A phenylalanine on a strand of the target sits in the middle of this site, with a helical face on one side and a proline-bearing loop on the other. The target is a ferrous iron transporter FeoA-like domain-containing protein from Pseudomonadota, and the binder is a nanobody of 121 residues.

Target sequence: MSEEAEIESDIGKIYRILSLRKCPLSQRVSLYTRGIIPGKEIRLRQISPLGDPLIVEINQQTFAINRDMWSCFDLEECRS

Starting nanobody: QVQLVESGGGLVQAGGSLRLSCAASGFTIINATAHWYRQAPGKEREWVAAISASGGSTHYADSVKGRFTISRDNAKNTVYLQMNSLKPEDTAVYYCNVHARLDPYIAMVYWGQGTQVTVSS

The predicted pose of the binder on its target:
């Protein structure tokens, strides 16, 4: 089962970040520094054409994050 | 303030050439990847080309391979798209998109406002 197909189904959805505990420490520090923290809403806008990076929107800012980082987010889907 | 400004668009006949520029200010592109996208009327925005931060790796959509060349000049803080053998289906607004690296995991994403390219038959 392709991880790419699973992530594509997440495109456009808004999530609330529940936890980043599964993210390795260096990645977690980077995310916290940018305000990507538990309690915030994050939207997966796009997967870059080569499958990496992911384009996400949070706090009205747009970031590119490594594809592997999405899988370590503990997320709850928000209904629009 | 951070800004990307595209230029070089215009009206050109089929078979002609244009060179688009994307000048960055407020940050350096030296560690950034850069992309060109385009959006034709009534269609979704599509990716066209990408260039690595070093300039050593380039990638193209199948529809433009062999005709378009992406390049960069870090000293001028500018990205280029050389478009040759233009076709009417290349008509679109062309957007510059830059991923400016913040650390090994995260980059800021910036978009330009776009420049119109119109290819007449």
């Amino acid at each position: 089962m392709s991880e790419e197909a699973e992530i594509e189904s997440d495109i456009g959805k808004i999530y609330r970040i529940l936890s980043l505990r599964k993210c390795p420490l260096s990645q977690r520090v980077s995310l916290y520094t940018r305000g990507i923290i538990p309690g915030k809403e994050i939207r997966l806008r796009q997967i870059s054409p080569l499958g990496d990076p992911l384009i996400v929107e949070i706090n009205q800012q747009t970031f590119a994050i490594n594809r592997d980082m999405w899988s370590c987010f503990d997320l709850e889907e928000c209904r629009s | 303030q951070v800004q990307l400004v595209e230029s070089g668009g215009g009206l050109v006949q089929a078979g002609g050439s244009l060179r688009l520029s994307c000048a960055a200010s407020g940050f350096t592109i030296i560690n950034a990847t850069a992309h060109w996208y385009r959006q034709a009327p009534g269609k979704e925005r599509e990716w066209v080309a990408a260039i690595s931060a070093s300039g050593g790796s380039t990638h193209y959509a199948d529809s433009v391979k062999g005709r378009f060349t992406i390049s960069r000049d870090n000293a001028k803080n500018t990205v280029y798209l050389q478009m040759n053998s233009l076709k009417p289906e290349d008509t679109a607004v062309y957007y510059c998109n830059v991923h400016a690296r913040l650390d090994p995991y995260i980059a800021m994403v910036y978009w330009g406002q776009g420049t119109q390219v119109t290819v007449s038959s």

Residues are numbered sequentially along each chain, without an antibody numbering scheme. Every structure and every effect described here comes from computation, and none is measured.

That phenylalanine is the target's F63. In the starting design, the binder's CDR3 lies against it, forms backbone hydrogen bonds with the flanking T62 and A64, and reaches the helix carrying S26, S30 and R34. The binder's framework and CDR2 meet the target's Q46, P49 and L50. Each mutant is made from the best design so far and compared with it.

## Mutant 1: H99Y

Variant H99Y, modelled against the target, shows a gain in affinity. The binder's histidine, in CDR3, touches only the target's A64. Tyrosine keeps that contact, extends to P53 and I55, and hydrogen bonds to S48, so the longer aromatic side chain probably fills this largely nonpolar patch better. Elsewhere, the backbone of the binder's P104 gains a hydrogen bond to the target's N66, while that of L102 loses its bond to R34. H99Y is carried forward.

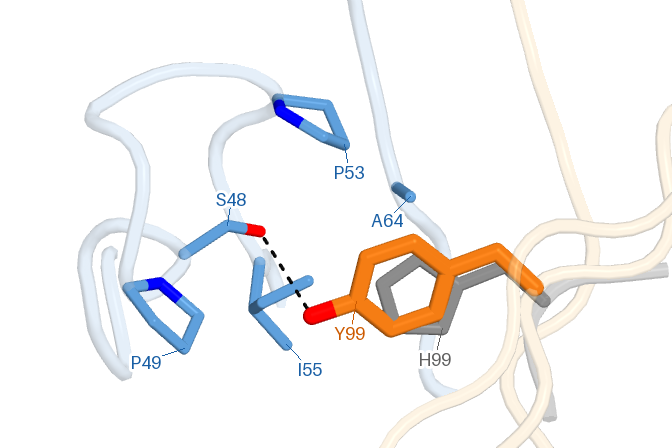
H99Y beside target S48, P49, P53, I55 and A64, with the old side chain gray, the new one orange and the target's residues blue. Throughout, dashed lines are the polar contacts of just the one model drawn; a bond that most other predictions lack is treated as absent in the text.

## Mutant 2: Y105M

The Y105M substitution sharply reduces predicted affinity for the target. The binder's Y105, in CDR3, rests against the target's S26, Q27, S30 and M69, hydrogen bonds to S26, and pairs its backbone with that of N66. With methionine, the binder cannot be placed reliably. A flexible chain seems a poor substitute for a flat ring on this helical surface, and Y105 stays.

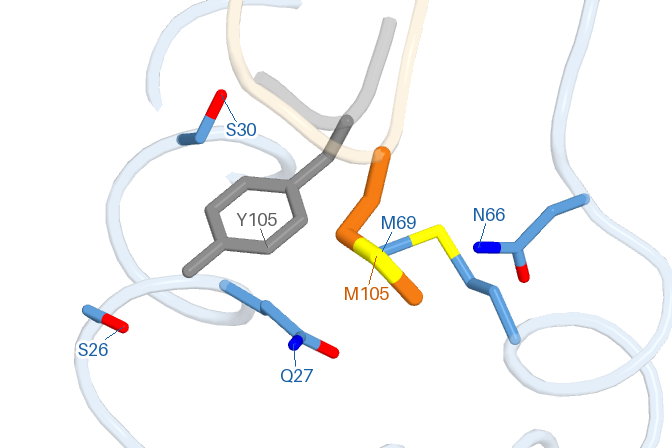
Y105M with target S26, Q27, S30, N66 and M69.

## Mutant 3: Y105S

In this model, Y105S appears to leave the binder much worse at binding the target. Again no dependable complex emerges. Serine has a hydroxyl too, but is presumably far too short to span the target surface from S26 to M69 as tyrosine does. The edit is dropped.

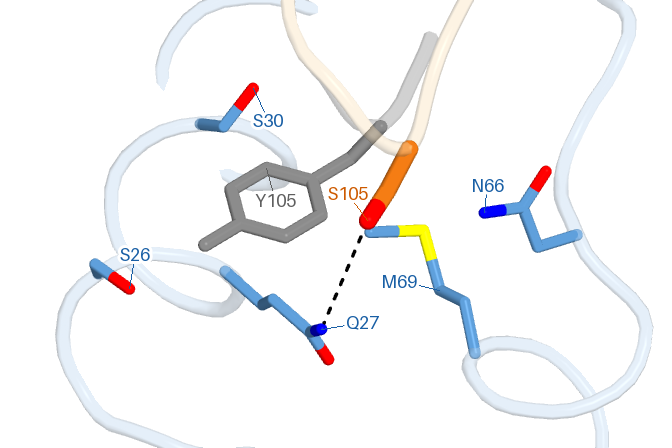
Y105S with target S26, Q27, S30, N66 and M69.

## Mutant 4: Y105H, A107V, M108Y

Here Y105H, A107V and M108Y are examined together, and predicted binding is greatly diminished. All three lie in CDR3. Before the edits, Y105 meets the target's helical face, A107 bonds backbone to backbone with the target's A64, and M108 leans on F63. Afterwards the binder's position is uncertain. A smaller, more polar ring or either bulkier side chain could be responsible, and none is kept.

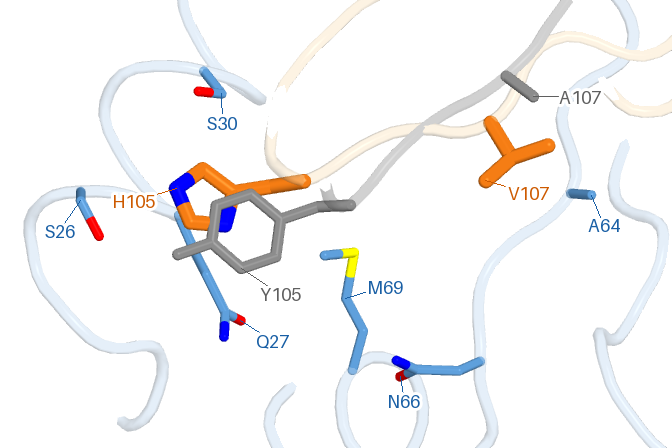
Y105H and A107V with target S26, Q27, S30, A64, N66 and M69.

## Mutant 5: Y99N, L102I, D103S

With Y99N, L102I and D103S in place, the binder is predicted to fall far short of the best design so far, and it finds no convincing position. These CDR3 edits remove the ring lying against the target's P53 and I55, reshape the leucine touching R34 and F63, and take away the carboxylate that forms a salt bridge with R34 and a hydrogen bond with S30. Their effects cannot be separated, and all are discarded.

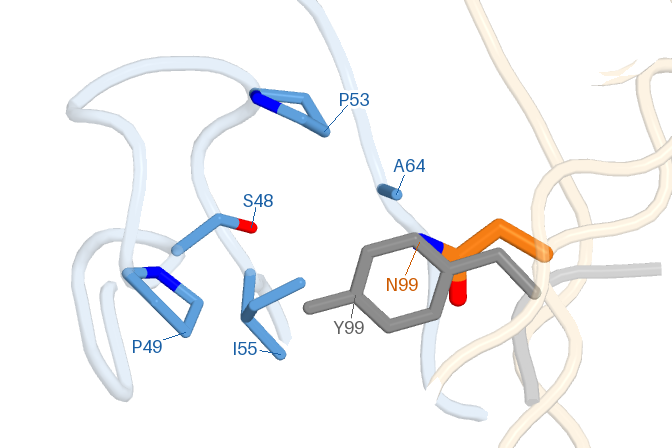
Y99N with target S48, P49, P53, I55 and A64.

## Mutant 6: Y99F

The Y99F change seems to hurt predicted binding. Phenylalanine keeps the contacts with the target's P53, I55 and A64 but cannot hydrogen bond to S48. Since only the hydroxyl differs, that group appears to add something in this design beyond what the ring supplies. Y99 stays.

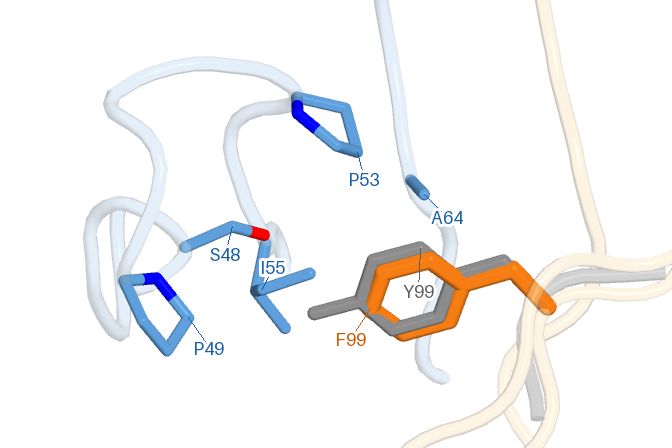
Y99F with target S48, P49, P53, I55 and A64.

## Mutant 7: A107P

Variant A107P brings a large loss in computed affinity. The binder's A107 engages the target's A64 through a hydrogen bond between backbones. Proline has no amide hydrogen to donate and restricts the backbone's shape, so it likely disrupts this strand pairing. No trustworthy arrangement of the two proteins remains, and the edit is rejected.

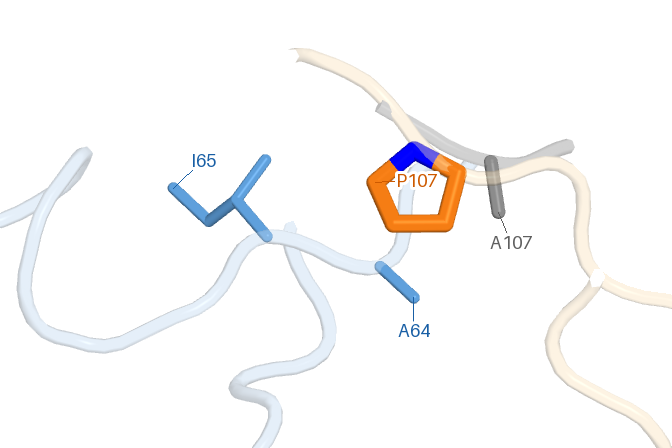
A107P with target A64 and I65.

## Mutant 8: S52R

The S52R substitution enhances predicted affinity for the target. The binder's serine, in CDR2, makes no lasting contact, whereas arginine reaches the target's L50. No salt bridge appears, so the useful part may be arginine's long hydrocarbon stem. The binder's H35 also settles against the target's P49 and L50, and the binder's A50 against L50. Y99 gives up its hydrogen bond to the target's S48, which suggests that this bond can be traded for a closer fit around the loop. S52R joins H99Y in the best design so far.

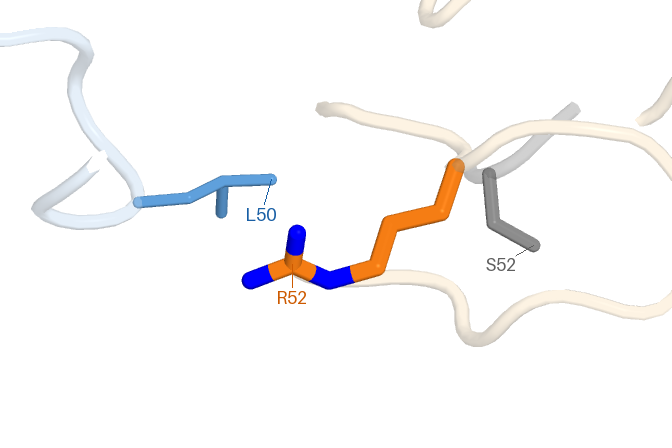
S52R with target L50.

## Mutant 9: Y99G

In this model, Y99G appears to leave the binder far worse at binding the target. Even without its hydrogen bond, tyrosine covers the target's S48, P53 and I55, while glycine holds on to nothing. Further along CDR3, P104 and Y105 lose their backbone bonds to the target's N66, and Y105 leaves S30. The ring may therefore help position the whole loop, and Y99 is retained.

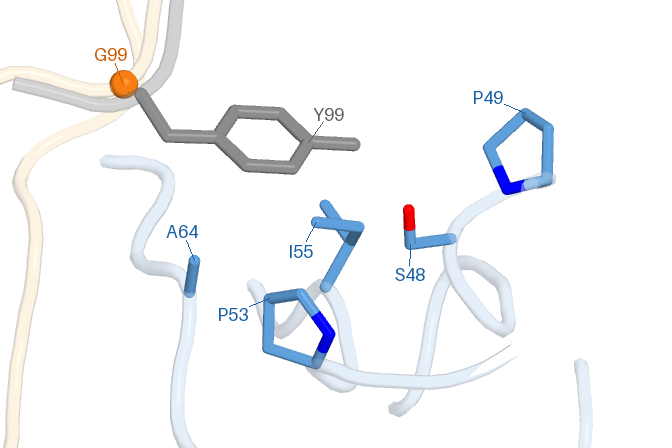
Y99G with target S48, P49, P53, I55 and A64.

## Mutant 10: A53S, I106V, A107S

Here A53S, I106V and A107S are examined together, and computed binding is enhanced. The binder's position 53, in CDR2, has no persistent contact before or after. In CDR3, I106 touches the target's S30, L31, R34 and F63, while the shorter valine keeps F63, adds I65 and leaves the helix. S107 preserves the backbone bond to the target's A64. These contacts do not clearly explain the gain, and no single edit can take the credit. All three are carried forward.

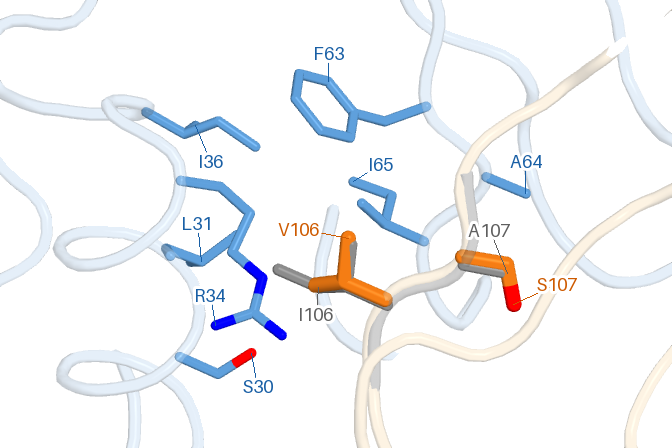
I106V and A107S with target S30, L31, R34, I36, F63, A64 and I65.

## Mutant 11: R52G

With R52G in place, the binder underperforms the best design so far in predicted affinity. Glycine cannot reach the target's L50, and the binder's A50 loses touch with that leucine too. Together with the result for serine, this suggests that position 52 benefits from a side chain long enough to help enclose L50. R52 stays.

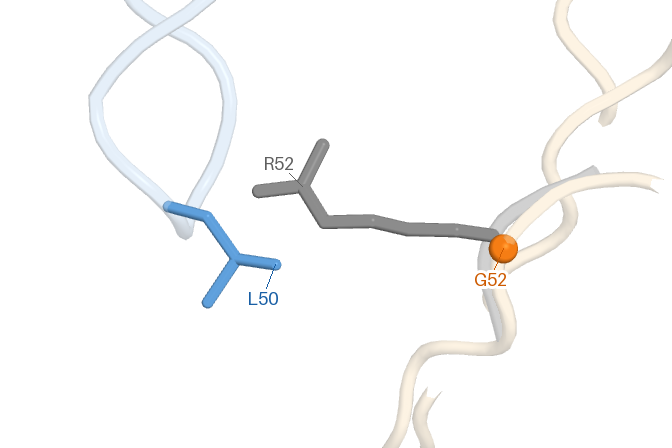
R52G with target L50.

## Mutant 12: P104Y

The P104Y change seems to do little to predicted binding. The binder's proline, in CDR3, contributes a backbone hydrogen bond to the target's N66, while tyrosine only grazes that residue. The large ring finds no new partner, which suggests that this side chain has little role at the interface. P104 is kept.

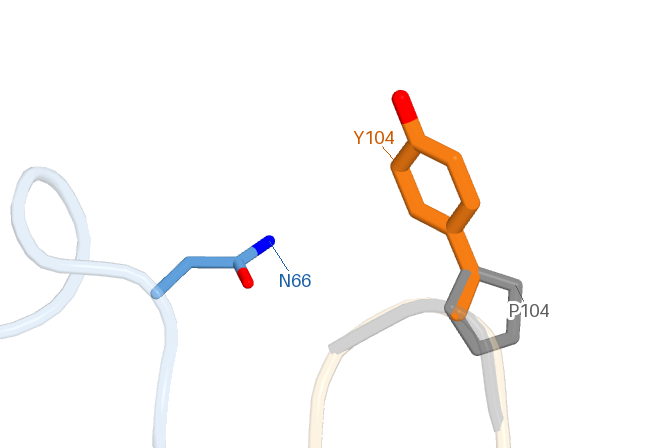
P104Y with target N66.

## Mutant 13: H35N, D103L, Y105D

The variant combining H35N, D103L and Y105D shows a loss in modelled affinity. In CDR1, H35 lies against the target's P49 and L50, whereas asparagine just brushes P49. L103 gives up the salt bridge to the target's R34 and the hydrogen bond to S30, resting against S30 and L31 instead. D105 leaves the target's S26, Q27 and S30 but retains M69 and the backbone pairing with N66, and adds a further hydrogen bond to N66.

Elsewhere, the binder's V106 and M108 pick up the target's M69 and Q61, respectively, while its Y37, A50 and P104 lose their links to Q46, L50 and N66. The complex can evidently form without a ring at 105, at least alongside these other edits. The loss cannot be pinned on any one of them, and all are dropped.

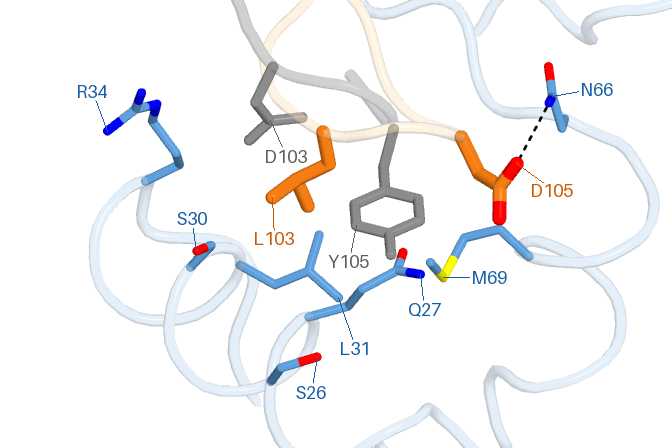
Y105D and D103L with target S26, Q27, S30, L31, R34, N66 and M69.

## Mutant 14: Y105F

The Y105F substitution is roughly neutral with respect to predicted affinity. Phenylalanine keeps the contacts with the target's S26, Q27, S30 and M69 and the backbone bond to N66, losing only the hydrogen bond to S26. Read alongside methionine and serine, this points to the ring as the useful feature, with the hydroxyl dispensable. Y105 remains.

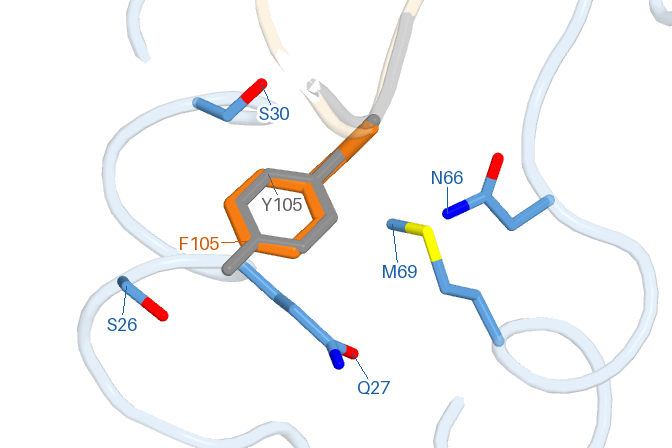
Y105F with target S26, Q27, S30, N66 and M69.

## Mutant 15: H35W, Y99L, D103Q

In this model, H35W, Y99L and D103Q together appear to leave the binder much worse at binding the target, with no reliable placement. Tryptophan may crowd the target's P49 and L50, leucine lacks the ring that covers P53 and I55, and glutamine has no charge to pair with R34. Any of these could contribute, and none is adopted.

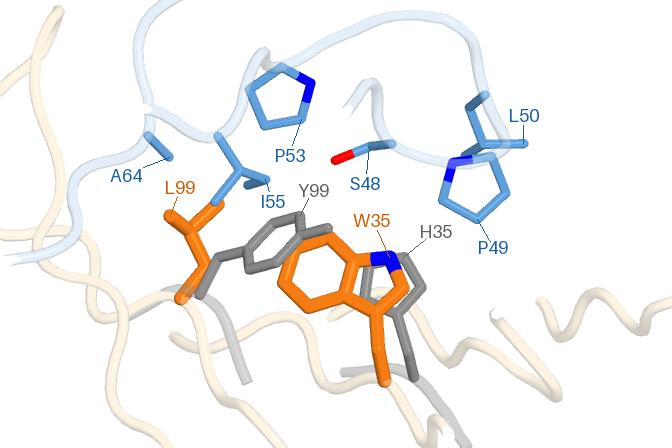
Y99L and H35W with target S48, P49, L50, P53, I55 and A64.

## Mutant 16: V109M

Here V109M is examined, and predicted binding is greatly diminished by it. The binder's valine, in CDR3, nestles against the target's I55, T62, F63 and A64 and pairs its backbone with T62. Methionine retains only I55, and the binder's Y37 also loses its hydrogen bond to the target's Q46. Valine is compact and favors strand geometry, so the longer chain probably pushes this segment out of place. V109 stays.

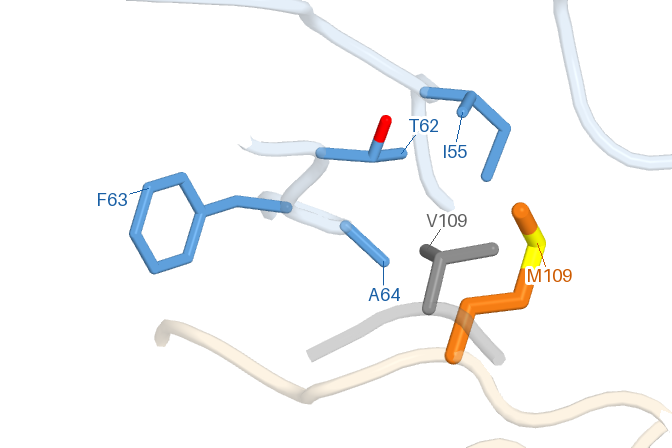
V109M with target I55, T62, F63 and A64.

## The resulting design

The best design overall is mutant 10, carrying S52R, A53S, H99Y, I106V and A107S. It is predicted to bind far better than the starting nanobody, and its interface is modelled with confidence.

Final sequence: QVQLVESGGGLVQAGGSLRLSCAASGFTIINATAHWYRQAPGKEREWVAAIRSSGGSTHYADSVKGRFTISRDNAKNTVYLQMNSLKPEDTAVYYCNVYARLDPYVSMVYWGQGTQVTVSS

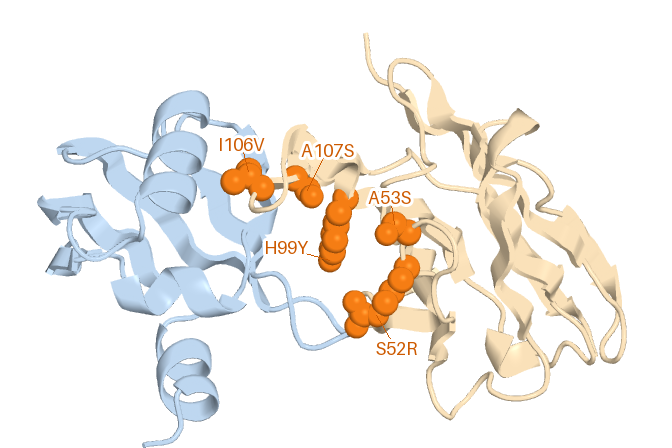
The whole final complex, with the target pale blue, the binder pale orange and the side chains that differ from the start as orange spheres.

## What this target wants

The predictions favor a CDR3 that pairs its backbone with the target's T62, A64 and N66, while the binder's L102, V106, M108 and V109 surround F63. Position 107 suits a small residue able to join that pairing, such as alanine or serine, and 109 suits a compact valine.

They also favor two aromatic rings on the binder. Tyrosine does best among the residues tried at 99, over the target's P53 and I55, and either tyrosine or phenylalanine serves at 105, against the helical face. At the target's P49 and L50, a long side chain at the binder's 52 is preferred, supported by H35, W47, A50 and H59. Keeping the binder's D103 opposite R34 and Y37 opposite Q46 is prudent, although neither is tested alone. Position 104 appears tolerant.

The edits to avoid, on these predictions, are proline at 107, methionine at 109, glycine at 52 or 99, and methionine or serine in place of the ring at 105.